Engineer: The target is DNA polymerase V from Gammaproteobacteria, with the sequence: MTLTQVLGRVRPSRIRVPFYACRVSAGFPSPADDFAEAALSLDELTEVRAPSTYLVRVGGDSMIERGIFNGDVLVVNRALDAVSGDVVIACIGGEFTVKEVSFRQGHPPMLVPANSKYQPIYLRDGEENDLFGVATYCLHKLRR

The starting minibinder is: SEEEKEREIREELQRLLRELAEAVKKGRRKEAYRVIRKIRELLDENAEHIPDVLYIQKPSGSALFLLVVVKFPNTPEPFFPLVEEGDR

Co-folded model of the target and the binder:
Amino acid sequence: MTLTQVLGRVRPSRIRVPFYACRVSAGFPSPADDFAEAALSLDELTEVRAPSTYLVRVGGDSMIERGIFNGDVLVVNRALDAVSGDVVIACIGGEFTVKEVSFRQGHPPMLVPANSKYQPIYLRDGEENDLFGVATYCLHKLRR
Amino acid sequence: SEEEKEREIREELQRLLRELAEAVKKGRRKEAYRVIRKIRELLDENAEHIPDVLYIQKPSGSALFLLVVVKFPNTPEPFFPLVEEGDR
Repeated sequence: MTLTQVLGRVRPSRIRVPFYACRVSAGFPSPADDFAEAALSLDELTEVRAPSTYLVRVGGDSMIERGIFNGDVLVVNRALDAVSGDVVIACIGGEFTVKEVSFRQGHPPMLVPANSKYQPIYLRDGEENDLFGVATYCLHKLRR
Repeated sequence: SEEEKEREIREELQRLLRELAEAVKKGRRKEAYRVIRKIRELLDENAEHIPDVLYIQKPSGSALFLLVVVKFPNTPEPFFPLVEEGDR
């Protein structure tokens, strides 16, 4: 079993990624449109410079139906107010976990997995349960 | 040949990106995430042929967003598809 780990606060980076993208419309991007280069830092693209931003490594497979897999890195913003449908990091009994959050009036927040093998969890008062932050980006870089 | 393998991977990735764009256009969110999973599987299964991949998704928010940056060793240009739901 692989545990989800908060890796720490994000430090600024000067690394720039060539960004050859166009908006997908009714057709395929043309090569000419794809060649419109704009240099972006990863910090600007992922908004990681906000002072409340952390990196979290995903453990387990509870979110695979949202395209989030074991070993991925989430950019997590602790200053955002979570809304229903957000992917969040929560601390349950001293362990970090990644789930979709669902709020209903008059009920504690519910943590919903994106994998039918797992059951929802409620964030109950009086337990070691906290919402850590909202995942704003999911990053994966393949190793060679 | 290695060039032929790269072409096969690129063509399959392009096919999946077309499928993703169509699912997004039709508002078929579950289908879109299934295609995203297939894209991820293709990249992971062929990691030995694609030494540099950057995959970025926005897991929260109202619109689907996927950016994949792929550099094939024997192709001079990087491949940068972006799929974004809706007109903003």

Analyst: All structures and binding outcomes here are computed predictions, not measurements.

Engineer: Would a candidate with K25A, E48L and G61N be preferred over the starting design, our baseline?

Analyst: No, the baseline is predicted to bind far better. K25 in the binder's first helix only grazes target A26, loop residue G61 grazes target D86, and E48 in the second helix has no stable contact. The candidate cannot be placed reliably, and such marginal contacts don't explain why.

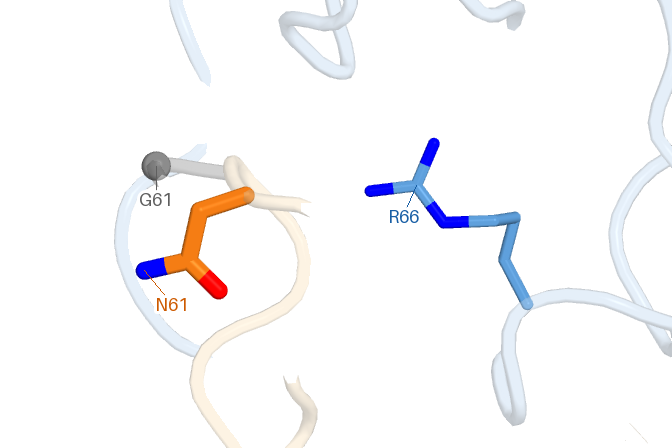
G61N is shown with target R66, with the old residue gray, the new one orange and the target blue. These views use one predicted model apiece and draw its polar contacts as dashes; the description keeps to bonds found in a majority of the models.

Engineer: Does binding get worse or better with P59V and S62R?

Analyst: Better, by prediction, so this becomes the baseline. Both sit in a binder loop. V59 keeps proline's backbone hydrogen bond to target R66 and much of its packing, and as the pose shifts, V59 and binder S60 gain backbone bonds with target T136. Valine has the amide hydrogen that proline lacks, which plausibly helps. R62 finds no steady partner, but neither substitution is tested alone.

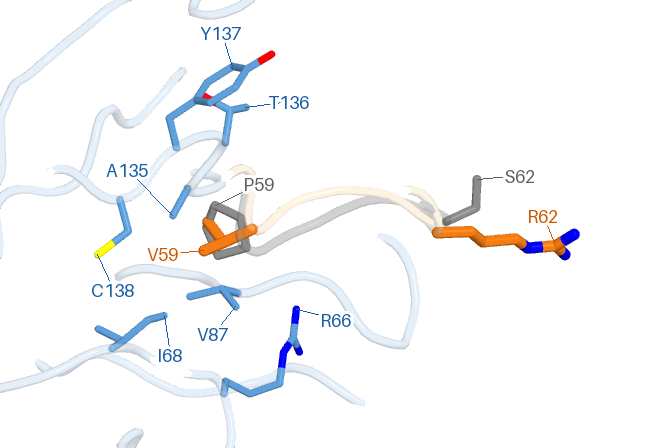
P59V and S62R are shown with target R66, I68, T136 and Y137.

Engineer: Compared with the baseline, do D44E, I56R and K58L improve binding?

Analyst: No, predicted binding declines sharply, with no dependable pose. In the baseline, helix residue D44 hydrogen-bonds to target H140. On the binder's first strand, I56 rests against target L42 and L139, and K58 against target Y137. Forcing arginine's charge between those leucines is a likely problem, though the other substitutions may contribute.

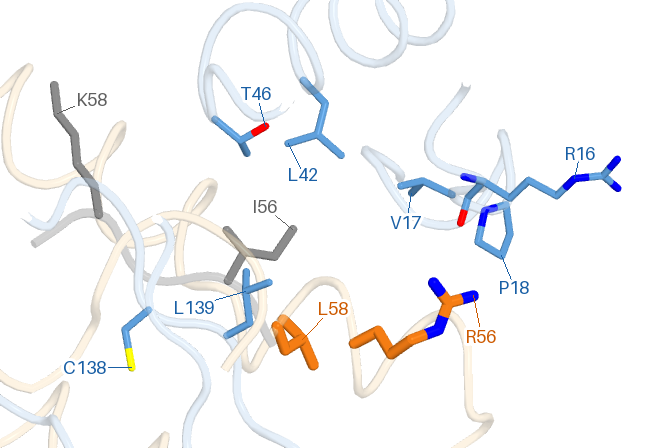
I56R and K58L are overlaid on the earlier pose, with target L42, T46 and L139.

Engineer: Would V53M, Y55V and V59M be preferred for engaging the target?

Analyst: No, the baseline is expected to bind better. On the first strand, M53 meets target L142 as valine did, and V55 keeps the backbone bond to target H140. M59 trades target A135 for C138. The pose shifts and binder F80 leaves target V24, but most contacts survive, so the cause is unclear.

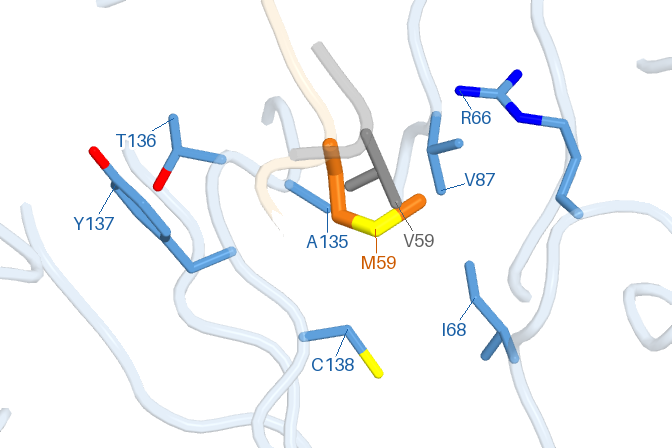
V59M is shown with target I68, A135, T136, Y137 and C138.

Engineer: Is binding worse or better with I56V, Q57I and L67E?

Analyst: Far worse in the prediction, which yields no reliable complex. Binder Q57 hydrogen-bonds to the backbone of target R66, something isoleucine's side chain cannot do. V56 shortens a hydrophobic contact, and E67 puts a charge on the second strand where leucine brushed target C22 and L42. Any of these could matter.

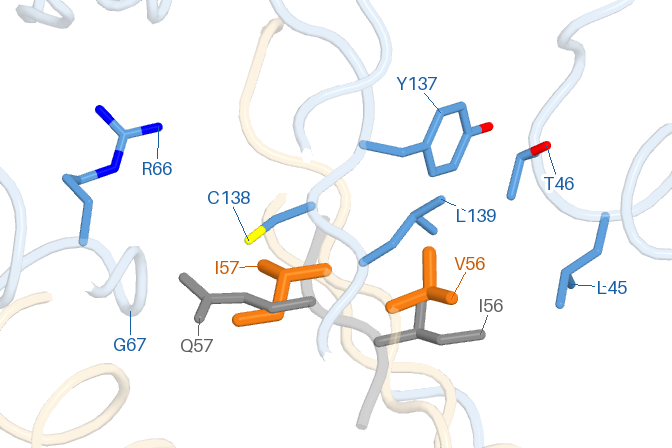
Q57I and I56V are shown with target R66, G67, C138 and L139.

Engineer: Does P51E alone improve on the baseline?

Analyst: No, computed binding falls steeply. P51, at the start of the binder's first strand, lies against target R144. Glutamate might seem a natural partner for arginine, yet no trustworthy pose emerges. This baseline may depend on proline's packing or rigidity.

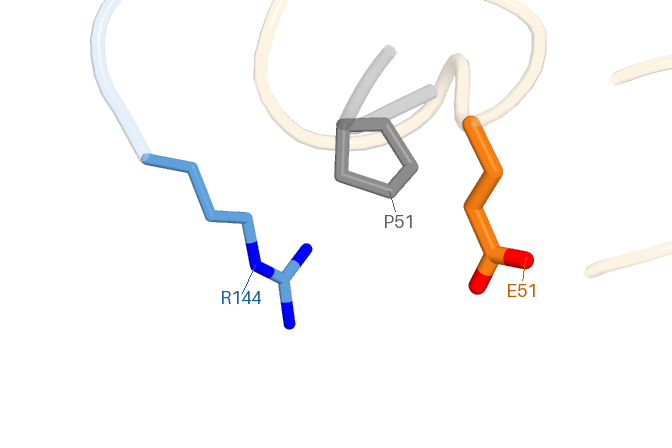
P51E is overlaid on the earlier pose, with target R144.

Engineer: Would I56V with Q57E be preferred over the baseline?

Analyst: No, the baseline is predicted to bind far better, and the candidate's placement is uncertain. Valine offers less surface to target L42 and L139. Glutamate, unlike glutamine, cannot donate a side-chain hydrogen bond to the backbone of target R66. That is a plausible cause, though not an isolated one.

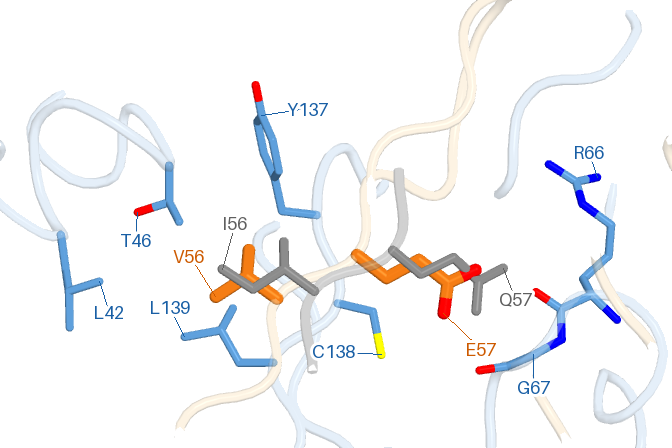
Q57E and I56V are shown with target L42, R66, G67 and L139.

Engineer: Does binding get worse or better with V53G, I56V and G61P?

Analyst: Better, as modelled, and all three carry forward. In a shifted pose, G53 replaces packing against target L142 with a backbone hydrogen bond, extending the strand pairing. V56 contacts target L45, Y137 and L139, P61 settles against target G85 and D86, and binder D52 gains a salt bridge to target K141, while binder S60 loses target T136. The credit can't be divided, but V56 is evidently tolerable here.

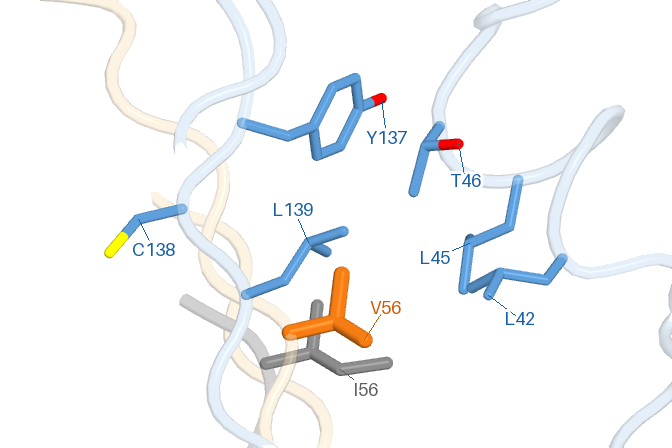
I56V is shown with target L42, L45, Y137 and L139.

Engineer: Against this baseline, do I50M, Y55F and P61V improve binding?

Analyst: No, predicted binding drops greatly, leaving no credible pose. In the baseline, loop residue I50 skims the target's C-terminus, Y55 lies against target H140, and P61 meets target G85 and D86. Losing tyrosine's hydroxyl or proline's constraint on the loop could be responsible, but the contacts don't settle it.

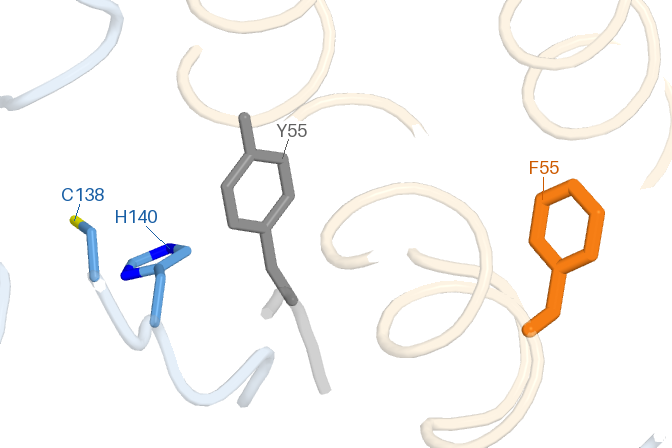
Y55F is overlaid on the earlier pose, with target C138 and H140.

Engineer: Would Q14E, R37I and K58S be preferred?

Analyst: No; neither design is predicted to bind better, so the baseline stays. E14 in the first helix makes fuller contact with target F28. I37 in the second keeps target F69 but loses I64, and S58 still touches target Y137. Binder E84 gains a salt bridge to target R23 while binder D52 loses its own, so the changes may cancel.

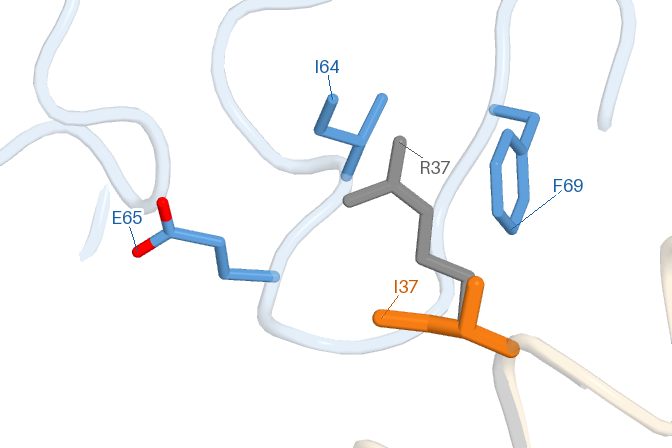
R37I is shown with target I64, E65 and F69.

Engineer: Is binding worse or better with K25R, R37I and Q57R?

Analyst: Better, by prediction, making this the baseline. R57 keeps the backbone pairing with target C138 and hydrogen-bonds to the backbones of target R66 and G67, where glutamine reached only R66. Arginine's several donors suit backbone carbonyls. I37 again rests on target F69, and R25 has no lasting contact, so R57 is the likeliest contributor, though it isn't tested alone.

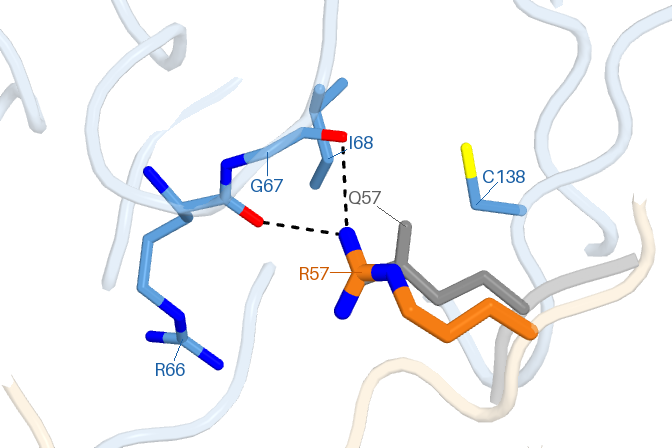
Q57R is shown with target R66, G67, I68 and C138.

Engineer: Does the candidate with L17I, R25T and Y55T have improved binding?

Analyst: No, modelled binding declines. In the first helix, I17 gives up leucine's contact with target V24 and only grazes target P29, while T25 gains a hydrogen bond to the backbone of target G27. T55 keeps its backbone bond to target H140 but loses the ring's packing there. The lost packing may outweigh the gains.

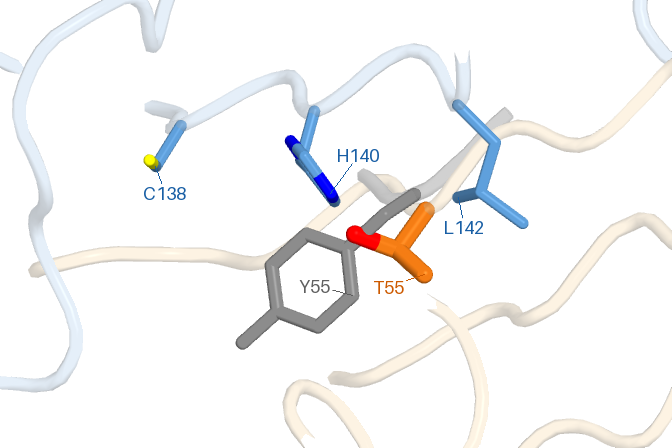
Y55T is shown with target C138, H140 and L142.

Engineer: Would P51E be preferred over the present baseline?

Analyst: Yes, it is predicted to bind better, and it is kept. Here P51 only brushes target L142, R143 and R144, so there may be little packing to lose. E51 also makes only light contact, with no salt bridge, though longer-range attraction to the two arginines could help. Its earlier failure suggests that the effect depends on the surrounding sequence and pose.

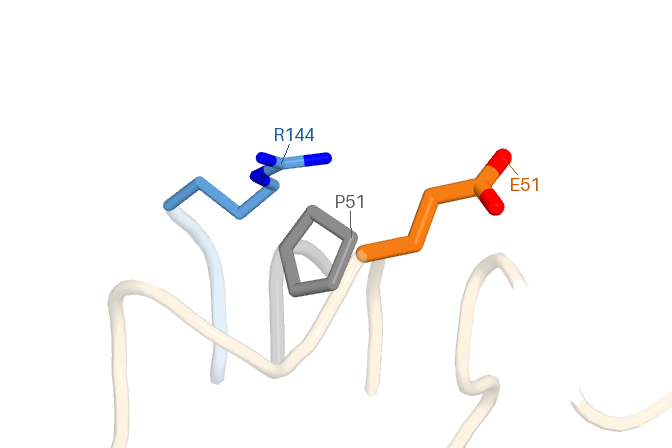
P51E is shown with target R144, with the old binder overlaid on the new pose.

Engineer: Does binding get worse or better with D44L and F80Y?

Analyst: Much worse, as computed. Binder loop residue F80 nestles against target Y20, R23 and F35, whereas Y80 retains only Y20. The added hydroxyl may fit that largely aromatic patch poorly. L44 grazes target H140 just as aspartate did, but an effect from it can't be excluded.

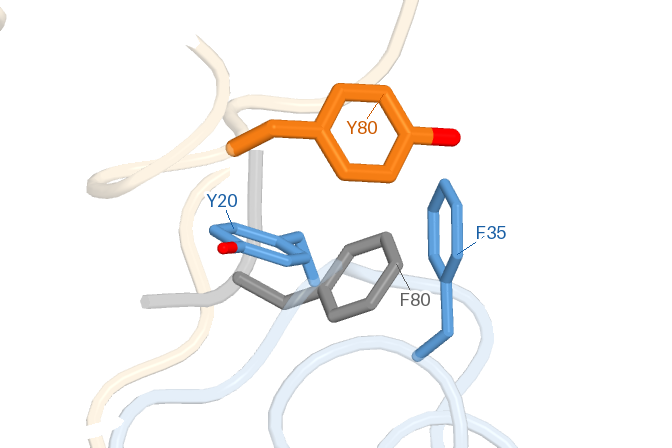
F80Y is shown with target Y20 and F35, with the old binder overlaid on the new pose.

Engineer: Does K58S by itself improve on the baseline?

Analyst: No, predicted binding declines. Both residues touch target Y137, but lysine's long aliphatic stem probably covers the ring better. In the earlier candidate that tied while carrying K58S, the other substitutions or the different baseline may have masked this cost.

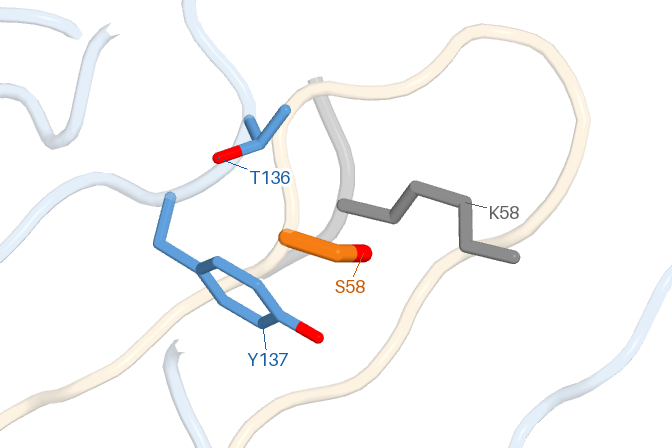
K58S is shown with target T136 and Y137.

Engineer: Would I50Y, Y55H and F65M be preferred?

Analyst: No, the baseline is expected to bind far better. Y50 leans on target L142 but loses isoleucine's backbone bond with target R144. On the second strand, M65 meets target Y137 where phenylalanine met L45. H55 keeps its contacts with target H140, while binder D52 loses its salt bridge to target K141. A looser hold on the target's C-terminus may explain the drop.

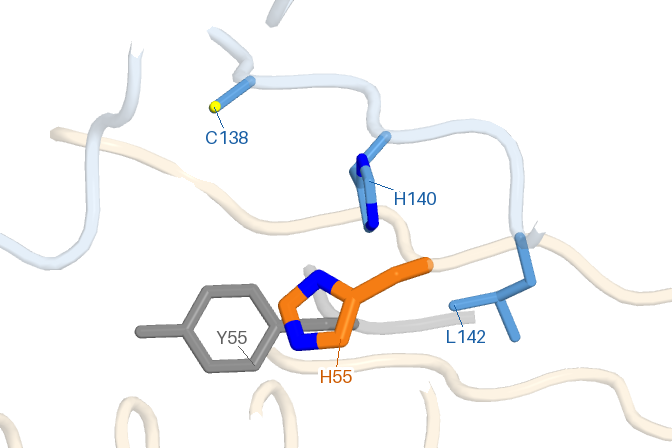
Y55H is shown with target C138, H140 and L142.

Engineer: Which design is best overall?

Analyst: The one carrying K25R, R37I, P51E, V53G, I56V, Q57R, P59V, G61P and S62R. It has a confidently modelled interface and is predicted to bind far better than the start: SEEEKEREIREELQRLLRELAEAVRKGRRKEAYRVIIKIRELLDENAEHIEDGLYVRKVSPRALFLLVVVKFPNTPEPFFPLVEEGDR

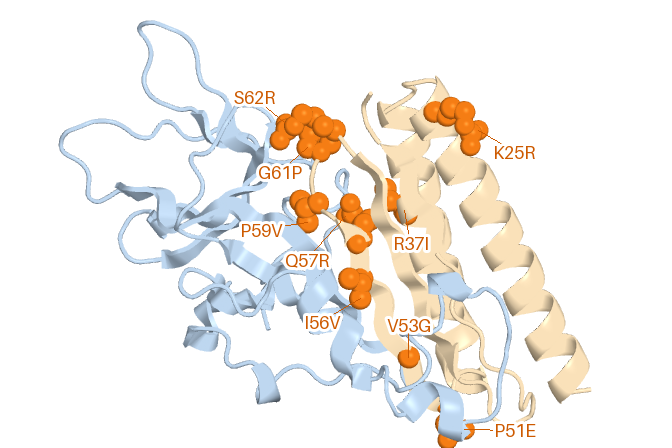
The final complex shows the target in pale blue and the binder in pale orange, with side chains that differ from the start as orange spheres.

Engineer: What does this target want from a binder?

Analyst: The predictions favor backbone pairing along the target's C-terminal strand and tail, with binder positions 50, 53, 55, 57 and 59 bonding to target R144, L142, H140, C138 and T136, respectively. Along that stretch they favor glycine at 53, tyrosine at 55, a compact hydrophobic residue at 56, a hydrogen-bond donor such as arginine at 57, lysine's long chain at 58 and valine at 59, followed by proline at 61.

Around it, binder R40, D52 and R62 form salt bridges with target D72, K141 and D86, while binder I37, F65 and F80 cover target F69, L45 and the Y20 patch.

The predictions disfavor serine at 58 and, on the evidence of combined substitutions only, a charge at 56, a side chain unable to donate hydrogen bonds at 57, and replacing Y55 or F80. Glutamate at 51 is favored only in the later design, so it needs judging in context.